Client: A tyrosine one residue from the target's C-terminus marks the site, alongside a helix rich in lysine and arginine. The target is an HTH cro/C1-type domain-containing protein: MDNHFVNTTEEEILNFYQNISKIVRNVRQKKGISQLDLALEIGIKSVAFYSNCESCRYGKHFNLEHLYKISKALDIDICSFFKYT

The starting binder is an antibody Fv: VH: QVQLVESGGGVVRPGRSLRLSCAASGFTFSDYDYNWVRQAPGKGLEWVAYINVDGRLKYYRDSVKGRFTISRDDSKNTLYLQMNSLRTEDTAVYYCARAKVLKDVKGNLFEIMDVWGLGTTVTVSS VL: DIVMTQSPLSLSVTPGEPASISCRSSQSLVSDDGLNELDWYLQKPGHSPQLLIYLASERASGVPDRFSGSGSGTEYTLKISRVEAEDVGVYYCMQNLRYPLTFGQGTKLEIK

This is the structural model for those sequences.
Amino acid sequence: MDNHFVNTTEEEILNFYQNISKIVRNVRQKKGISQLDLALEIGIKSVAFYSNCESCRYGKHFNLEHLYKISKALDIDICSFFKYT
Amino acid sequence: QVQLVESGGGVVRPGRSLRLSCAASGFTFSDYDYNWVRQAPGKGLEWVAYINVDGRLKYYRDSVKGRFTISRDDSKNTLYLQMNSLRTEDTAVYYCARAKVLKDVKGNLFEIMDVWGLGTTVTVSS
Amino acid sequence: DIVMTQSPLSLSVTPGEPASISCRSSQSLVSDDGLNELDWYLQKPGHSPQLLIYLASERASGVPDRFSGSGSGTEYTLKISRVEAEDVGVYYCMQNLRYPLTFGQGTKLEIK
């Protein structure tokens, strides 16, 4: 448990990552790209790990390197992943 | 008042080009995605093209891919459809439609075409 | 491409009576988030389309409560509880799950 001046909760942080993952999922699905195909495109060996990041299950979430690669694979501005956060 | 107004339609021969414009007023143009949807005389609605908020994601129906280009100029609050190599089957009323991104009660994102233009008529005949 | 099939293609209704329009998709319209990505539009004679229903069952702003939508997966229904003269026009379902976006053929509603 951190004592600092920023008032941020674990739920707020999870919501931040969930919003990013929902944008990724929406764009991927609109393009008709499976989680497996996108995971392979960006070099993630485990589709289960990708799926957990896309749903924010088990404490998993996309990191900045993931988002950069996803933005290239989907041909979208990386800043768009933060539009609704 | 929220409004979209298309222009640039006309009568042209096959193989020629037209550029459609869609002028927006009453809202912040740069906040939205846009679609073009067309309707041949006496026929149903047919989606043509999409452009996202940053202008980098573009999608086209197969029959227009390579011939049509959707674009946006946010400084002019205007959406465009450049139509090259026109064919008689492109004859239609062309509508622009604003796409609004919303969240459901769980925070899931979805999109609706909530504002449509008045339409501009394109006739391609020999 | 996801094919959208409407029935009936034409409907003639006595004012005050109910109307029902079916829409069937060639594959499920349920998104990875569990949303039914099916929208309904009305095009009144001489007008551009207007949004009526989104996410299968949600009424758009300003749409009277006599309009209701239902369904999931591959089968969807638009109902009008009491048809009024202003309801005449062509009704379209559209899937918004993935590109290309696709419409049903339309259902023309007329007053007897």
């Amino acid at each position: 448990m951190d004592n600092h001046f920023v008032n941020t909760t674990e739920e707020e942080i999870l919501n931040f990552y969930q919003n990013i993952s929902k944008i990724v999922r929406n764009v991927r699905q609109k393009k008709g790209i499976s989680q497996l195909d996108l995971a392979l495109e960006i070099g993630i060996k485990s589709v289960a790990f990708y799926s957990n990041c896309e749903s924010c299950r088990y404490g998993k979430h996309f990191n900045l390197e993931h988002l950069y690669k996803i933005s290239k694979a989907l041909d979208i501005d990386i800043c768009s992943f933060f539009k609704y956060t | 008042q929220v409004q979209l107004v298309e222009s640039g339609g006309g009568v042209v021969r096959p193989g020629r080009s037209l550029r459609l414009s869609c002028a927006a007023s009453g809202f912040t143009f740069s906040d939205y995605d846009y679609n073009w949807v067309r309707q041949a005389p006496g026929k149903g609605l047919e989606w043509v093209a999409y452009i996202n908020v940053d202008g980098r994601l573009k999608y086209y129906r197969d029959s227009v891919k390579g011939r049509f280009t959707i674009s946006r100029d946010d400084s002019k609050n205007t959406l465009y459809l450049q139509m090259n190599s026109l064919r008689t089957e492109d004859t239609a009323v062309y509508y622009c439609a604003r796409a609004k991104v919303l969240k459901d009660v769980k925070g899931n994102l979805f999109e609706i075409m909530d504002v449509w233009g008045l339409g501009t008529t394109v006739t391609v005949s020999s | 491409d996801i094919v959208m099939t409407q029935s009936p293609l034409s409907l003639s209704v006595t004012p005050g009576e109910p109307a029902s329009i079916s829409c069937r998709s060639s594959q499920s319209l349920v998104s990875d988030d569990g949303l039914n990505e099916l929208d309904w539009y009305l095009q009144k004679p001489g007008h551009s389309p207007q949004l009526l229903i989104y996410l299968a069952s949600e009424r758009a702003s300003g749409v009277p409560d006599r309009f209701s939508g239902s369904g999931s997966g591959t089968e969807y229904t638009l109902k009008i509880s009491r048809v009024e003269a202003e309801d005449v026009g062509v009704y379209y379902c559209m899937q918004n799950l993935r590109y290309p976006l696709t419409f049903g053929q339309g259902t023309k509603l007329e007053i007897k």

Consultant: Every structure and outcome we discuss is computed rather than measured. Numbering is sequential along each chain; H: and L: mark the binder's heavy and light chains, and target residues have no prefix. Initially, CDR-H3 meets that tyrosine, Y84, CDR-H2 covers I76 and D77, and the light chain faces the basic stretch from R25 to K30.

Client: What does L:R98→E do in CDR-L3?

Consultant: It underperforms the start in silico. The arginine rests against K30, but the mutant cannot be placed reliably, so contacts offer no explanation. The start remains the running best.

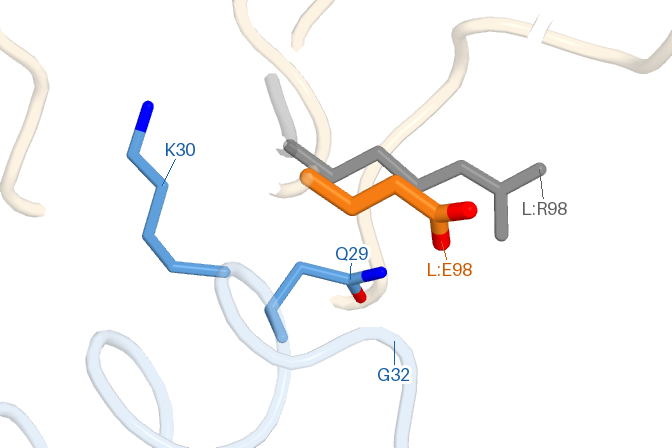
L:R98→E near Q29, K30 and G32, with the old side chain gray, the new one orange and target residues blue. The close-ups each come from a single predicted structure, whose polar contacts are dashed; the text follows the consensus of the predictions, so the two can differ.

Client: And H:N52→R in CDR-H2 with H:K103→R in CDR-H3?

Consultant: The pair outperforms the start and becomes the running best. H:N52 only grazes I76, whereas H:R52 packs against it and hydrogen-bonds to S80, which H:D54 releases. H:R103 keeps the lysine's bond to the Y84 backbone and adds one to N19. Arginine's reach and multiple donors may help, but neither mutation can take sole credit.

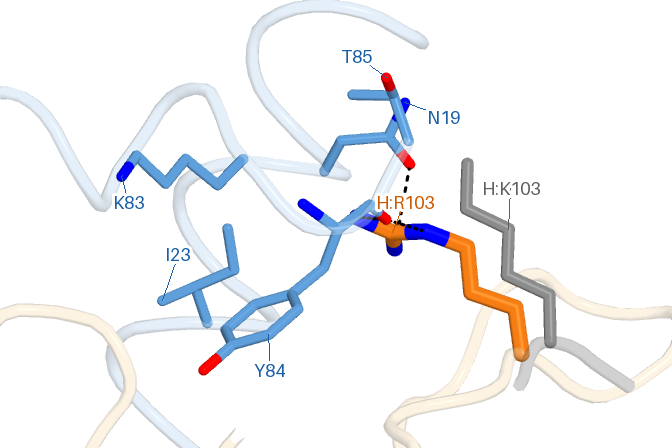
H:K103→R with N19, I23 and Y84.

Client: What about H:R103→L?

Consultant: It underperforms by a wide margin and is dropped. No dependable pose emerges, though leucine's side chain cannot supply arginine's hydrogen bonds to N19 and Y84.

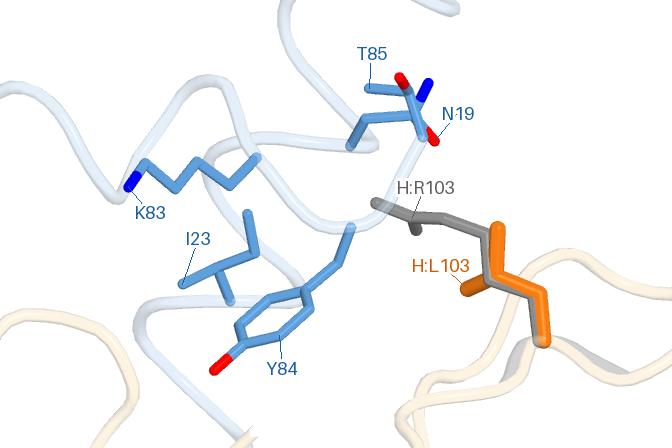
H:R103→L laid onto the earlier design's pose, near N19 and Y84.

Client: How does H:L57→D fare in CDR-H2?

Consultant: This mutant outperforms the running best and replaces it. Aspartate retains leucine's contact with I76 and adds a salt bridge to K31, while H:D54 regains its bond to S80. Pairing with the lysine plausibly explains the gain.

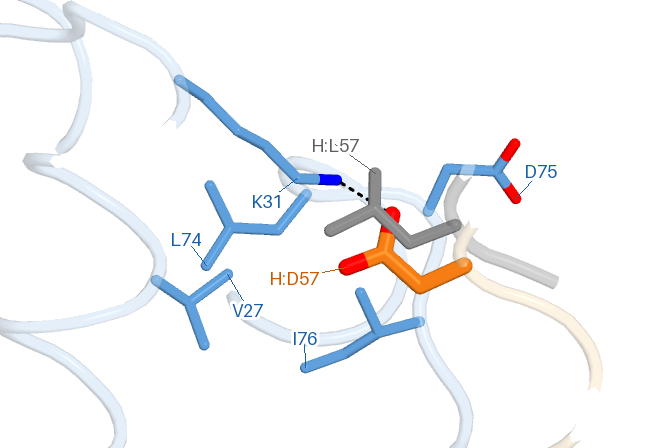
H:L57→D beside K31 and I76.

Client: Suppose H:L109→Y in CDR-H3 comes with L:D33→Y in CDR-L1?

Consultant: Together they underperform heavily, and neither stays. H:Y109 adds K22 to leucine's contacts with I23 and N26. L:Y33 trades the R25 salt bridge for packing against R25 and N26 and a hydrogen bond to N26. Elsewhere, heavy-chain contacts with Y84, N19 and K22 disappear. Lost charge, added bulk or both could be responsible.

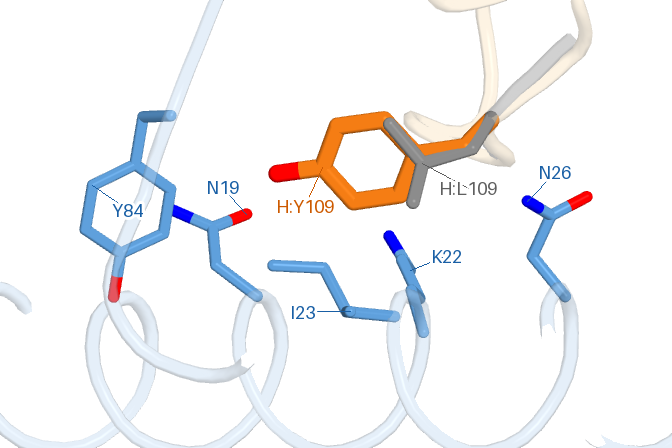
H:L109→Y among K22, I23 and N26.

Client: And H:N108→F with L:S31→K, in those same loops?

Consultant: That combination underperforms and is set aside. H:F108 leans on K22 and R25 instead of hydrogen-bonding to K22. L:K31, like the serine, hardly reaches the target, and L:D32 loses its backbone bond to Q29. The two mutations' effects cannot be separated.

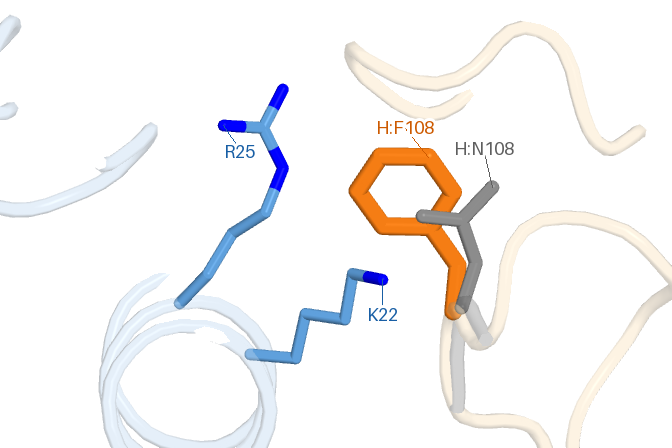
H:N108→F beside K22 and R25.

Client: Does H:G55→P in CDR-H2 change anything?

Consultant: It comes out about level, so glycine stays. Neither residue holds a steady target contact. Elsewhere, H:R52 gains packing against Y84 while H:R103 lets go of N19.

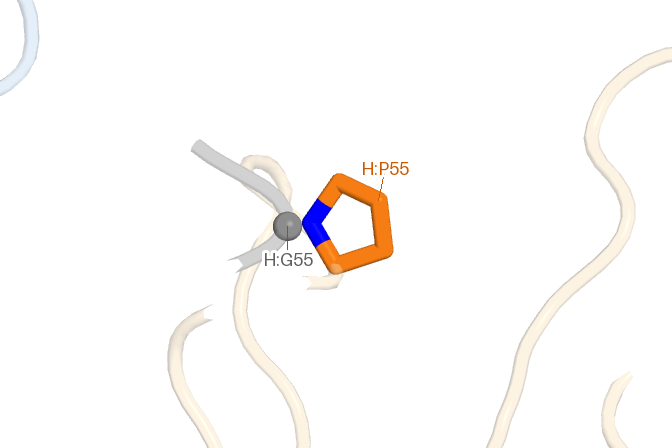
H:G55→P, with no target residue close enough to draw.

Client: What happens with H:K106→L in CDR-H3?

Consultant: The mutant roughly ties with the running best and is not adopted. A backbone hydrogen bond with K22 gives way to a glancing contact, suggesting that this bond matters little.

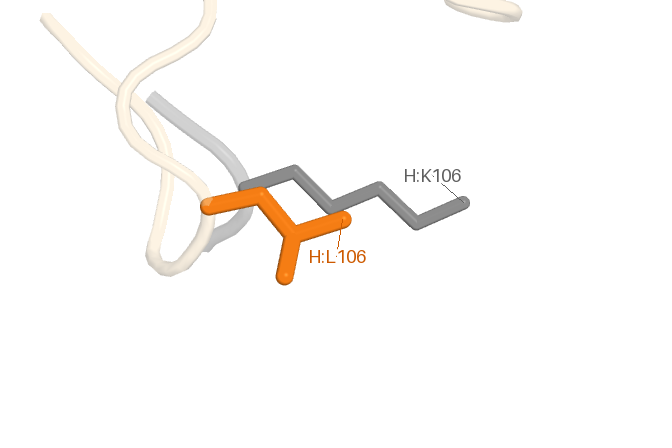
H:K106→L, with no target residue within drawing range.

Client: How about H:R52→Y?

Consultant: Tyrosine underperforms severely in silico, so arginine remains. In the running best, H:R52 now hydrogen-bonds to Y84. The mutant's placement is too uncertain to say what the ring does instead.

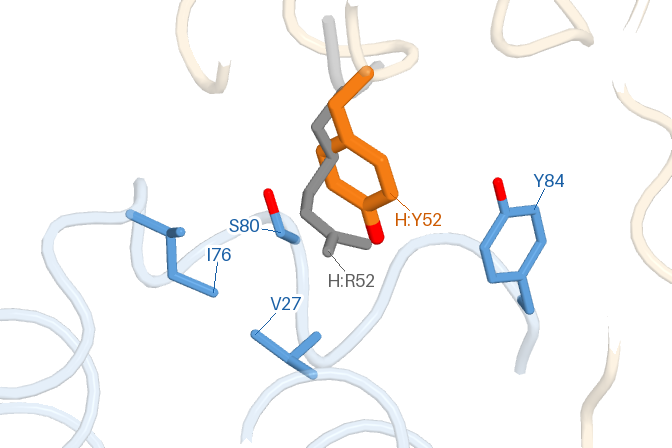
H:R52→Y near I76, S80 and Y84.

Client: And H:R52→G?

Consultant: Glycine also underperforms and is discarded. The position loses its hold on Y84, as do H:D33 and H:V53, and H:R103 stops packing against N19. The arginine may therefore support its neighbours' contacts.

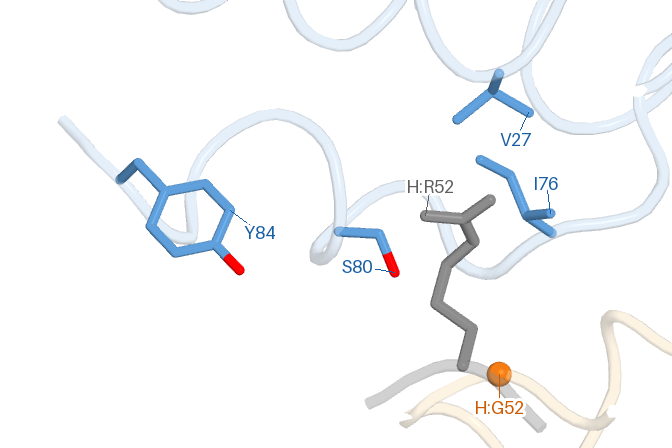
H:R52→G with V27, I76 and Y84.

Client: What comes of H:R103→Q?

Consultant: It underperforms, leaving arginine in place. Glutamine merely brushes Y84, without the bonds to its backbone or to N19, and the H:D33 and H:V53 contacts with Y84 vanish. Polarity alone seems insufficient; length or charge probably matters.

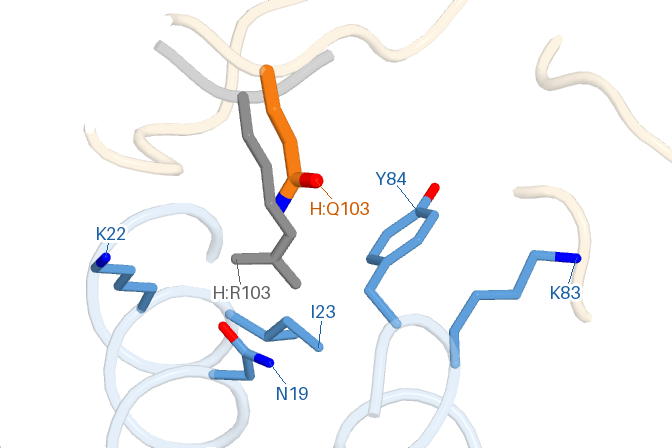
H:R103→Q near N19, K22 and Y84.

Client: How does L:D32→E do in CDR-L1?

Consultant: It outperforms the running best and is carried forward. Glutamate keeps the R28 salt bridge and the Q29 contacts, but loses packing against R25 and lies near the like-charged E54. L:R98 shifts from K30 to G32, and H:K106 loses its bond to K22. These changes do not clearly explain the gain.

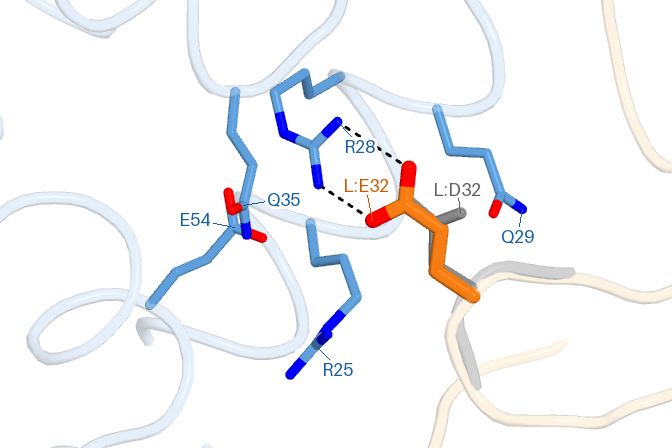
L:D32→E among R25, R28, Q29 and E54.

Client: What does H:R52→M give?

Consultant: A mutant that underperforms and is not kept. Arginine lies against I76 and hydrogen-bonds to Y84, while methionine only packs against S80 and Y84. A long, flexible chain apparently cannot replace the charged, hydrogen-bonding tip.

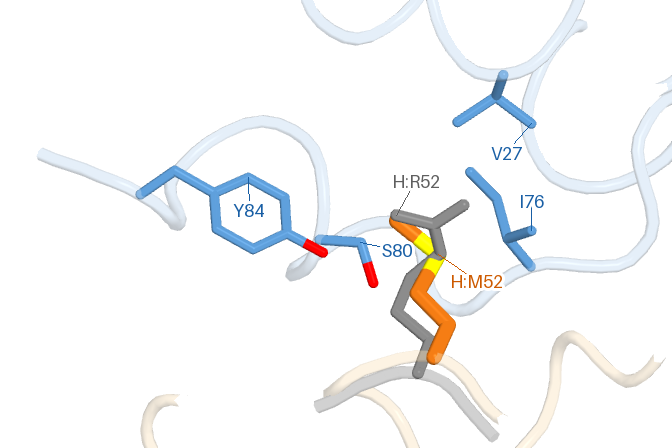
H:R52→M beside I76, S80 and Y84.

Client: And H:D54→L, in the same loop?

Consultant: Leucine outperforms aspartate in silico, making a new running best. It gives up hydrogen bonds to S80 and the D77 backbone, and packs against D77, C79 and K83, while H:R56 gains contact with D75. Broader packing may help, as may removing a negative charge beside D77.

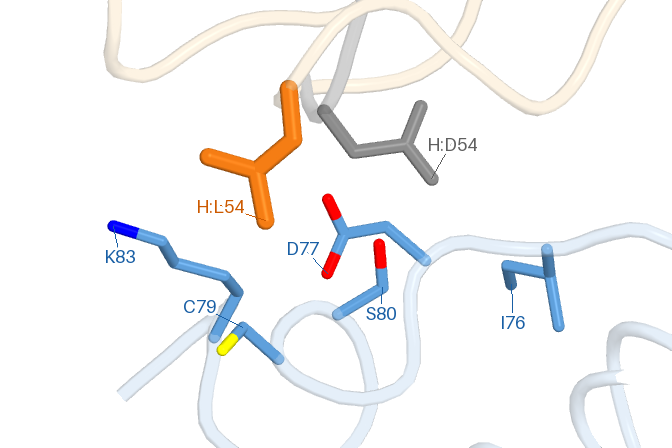
H:D54→L with D77, C79, S80 and K83.

Client: What about the reversal H:D57→L?

Consultant: It underperforms, so aspartate is retained. Contact with I76 survives, but the K31 salt bridge goes. H:R52 also swaps its Y84 hydrogen bond for packing, and H:L54 picks up S80. Both directions of this exchange favor the acid, probably for its pairing with K31.

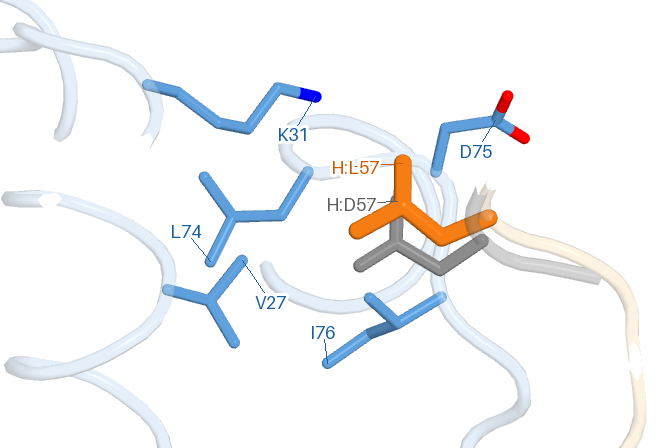
H:D57→L near K31 and I76.

Client: How do H:R52→I and L:R98→M fare together?

Consultant: They underperform by a large margin, and both are dropped. H:I52 loses I76 and scarcely reaches Y84, while L:M98 sits against K30 instead of G32. H:L54 loses D77 and K83, and H:R56 no longer packs against D75. That suggests a disturbed CDR-H2, although neither mutation is isolated.

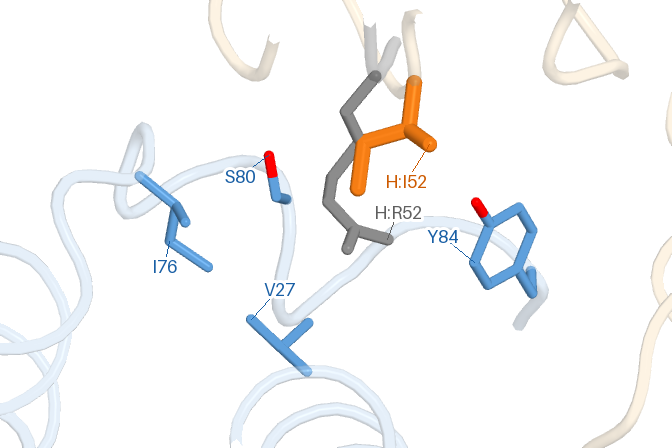
H:R52→I with I76, S80 and Y84.

Client: And H:R52→V alone?

Consultant: It greatly underperforms the running best, which stands. Valine skims K83 instead of engaging I76 and Y84. H:R56 and H:D57 find new polar contacts around D77, but H:D33, H:V53 and H:L54 lose packing. The short, branched side chain may let the loop settle differently.

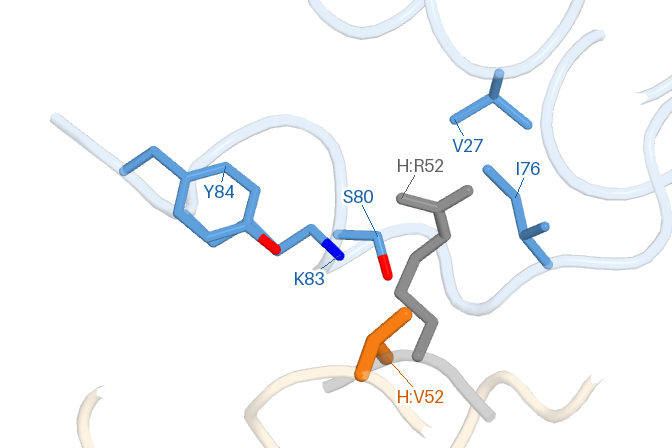
H:R52→V near I76, K83 and Y84.

Client: What does L:N96→W do in CDR-L3?

Consultant: It performs about the same, and asparagine stays. Tryptophan preserves the backbone hydrogen bond with K30 and replaces the side-chain bond with packing. Contacts appear elsewhere with K31, K22 and R25, while L:R98 leaves G32, for no clear net benefit.

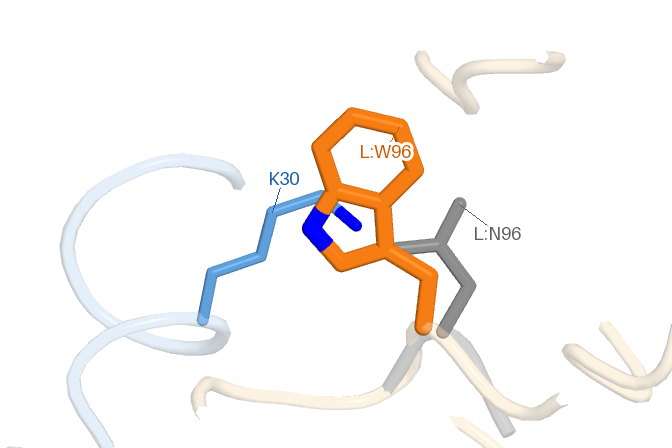
L:N96→W beside K30.

Client: Which design is best overall?

Consultant: The one carrying H:N52→R, H:D54→L, H:L57→D, H:K103→R and L:D32→E. It far outperforms the start in silico, with a confidently predicted interface: VH: QVQLVESGGGVVRPGRSLRLSCAASGFTFSDYDYNWVRQAPGKGLEWVAYIRVLGRDKYYRDSVKGRFTISRDDSKNTLYLQMNSLRTEDTAVYYCARAKVLRDVKGNLFEIMDVWGLGTTVTVSS VL: DIVMTQSPLSLSVTPGEPASISCRSSQSLVSEDGLNELDWYLQKPGHSPQLLIYLASERASGVPDRFSGSGSGTEYTLKISRVEAEDVGVYYCMQNLRYPLTFGQGTKLEIK

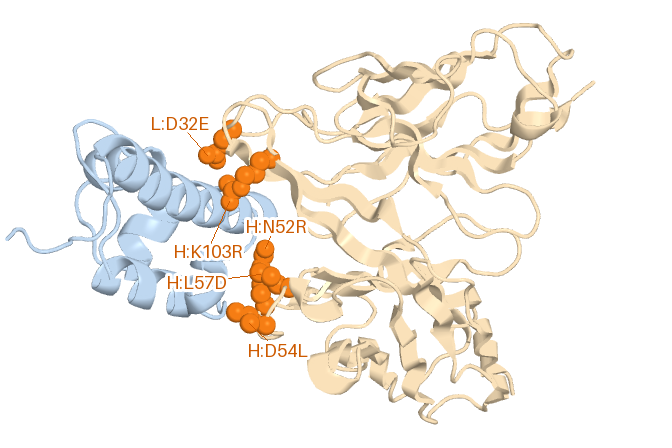
The final complex, with the target pale blue, the binder pale orange and side chains that differ from the start as orange spheres.

Client: So what does this target want from a binder?

Consultant: The predictions favor two arginines around Y84: H:R52, which bonds to it and lies against I76, and H:R103, which spans its backbone and N19. H:D33, H:V53 and H:V101 complete the tyrosine's surroundings. Nearby, the nonpolar H:L54 is preferred to aspartate against D77, C79 and K83.

Along the basic helix, the modelled interface uses acids: H:D57 for K31, L:E32 for R25 and R28, L:D33 for R25 and H:E111 for K30. L:N96 and L:Y99 also hold K30 through backbone hydrogen bonds.

H:G55, H:K106 and L:N96 each tolerate the one substitution tried, without benefit. The predictions argue against replacing either key arginine, removing the acid facing K31, putting glutamate at L:R98, or using either double mutant that brings an aromatic ring to H:N108 or H:L109.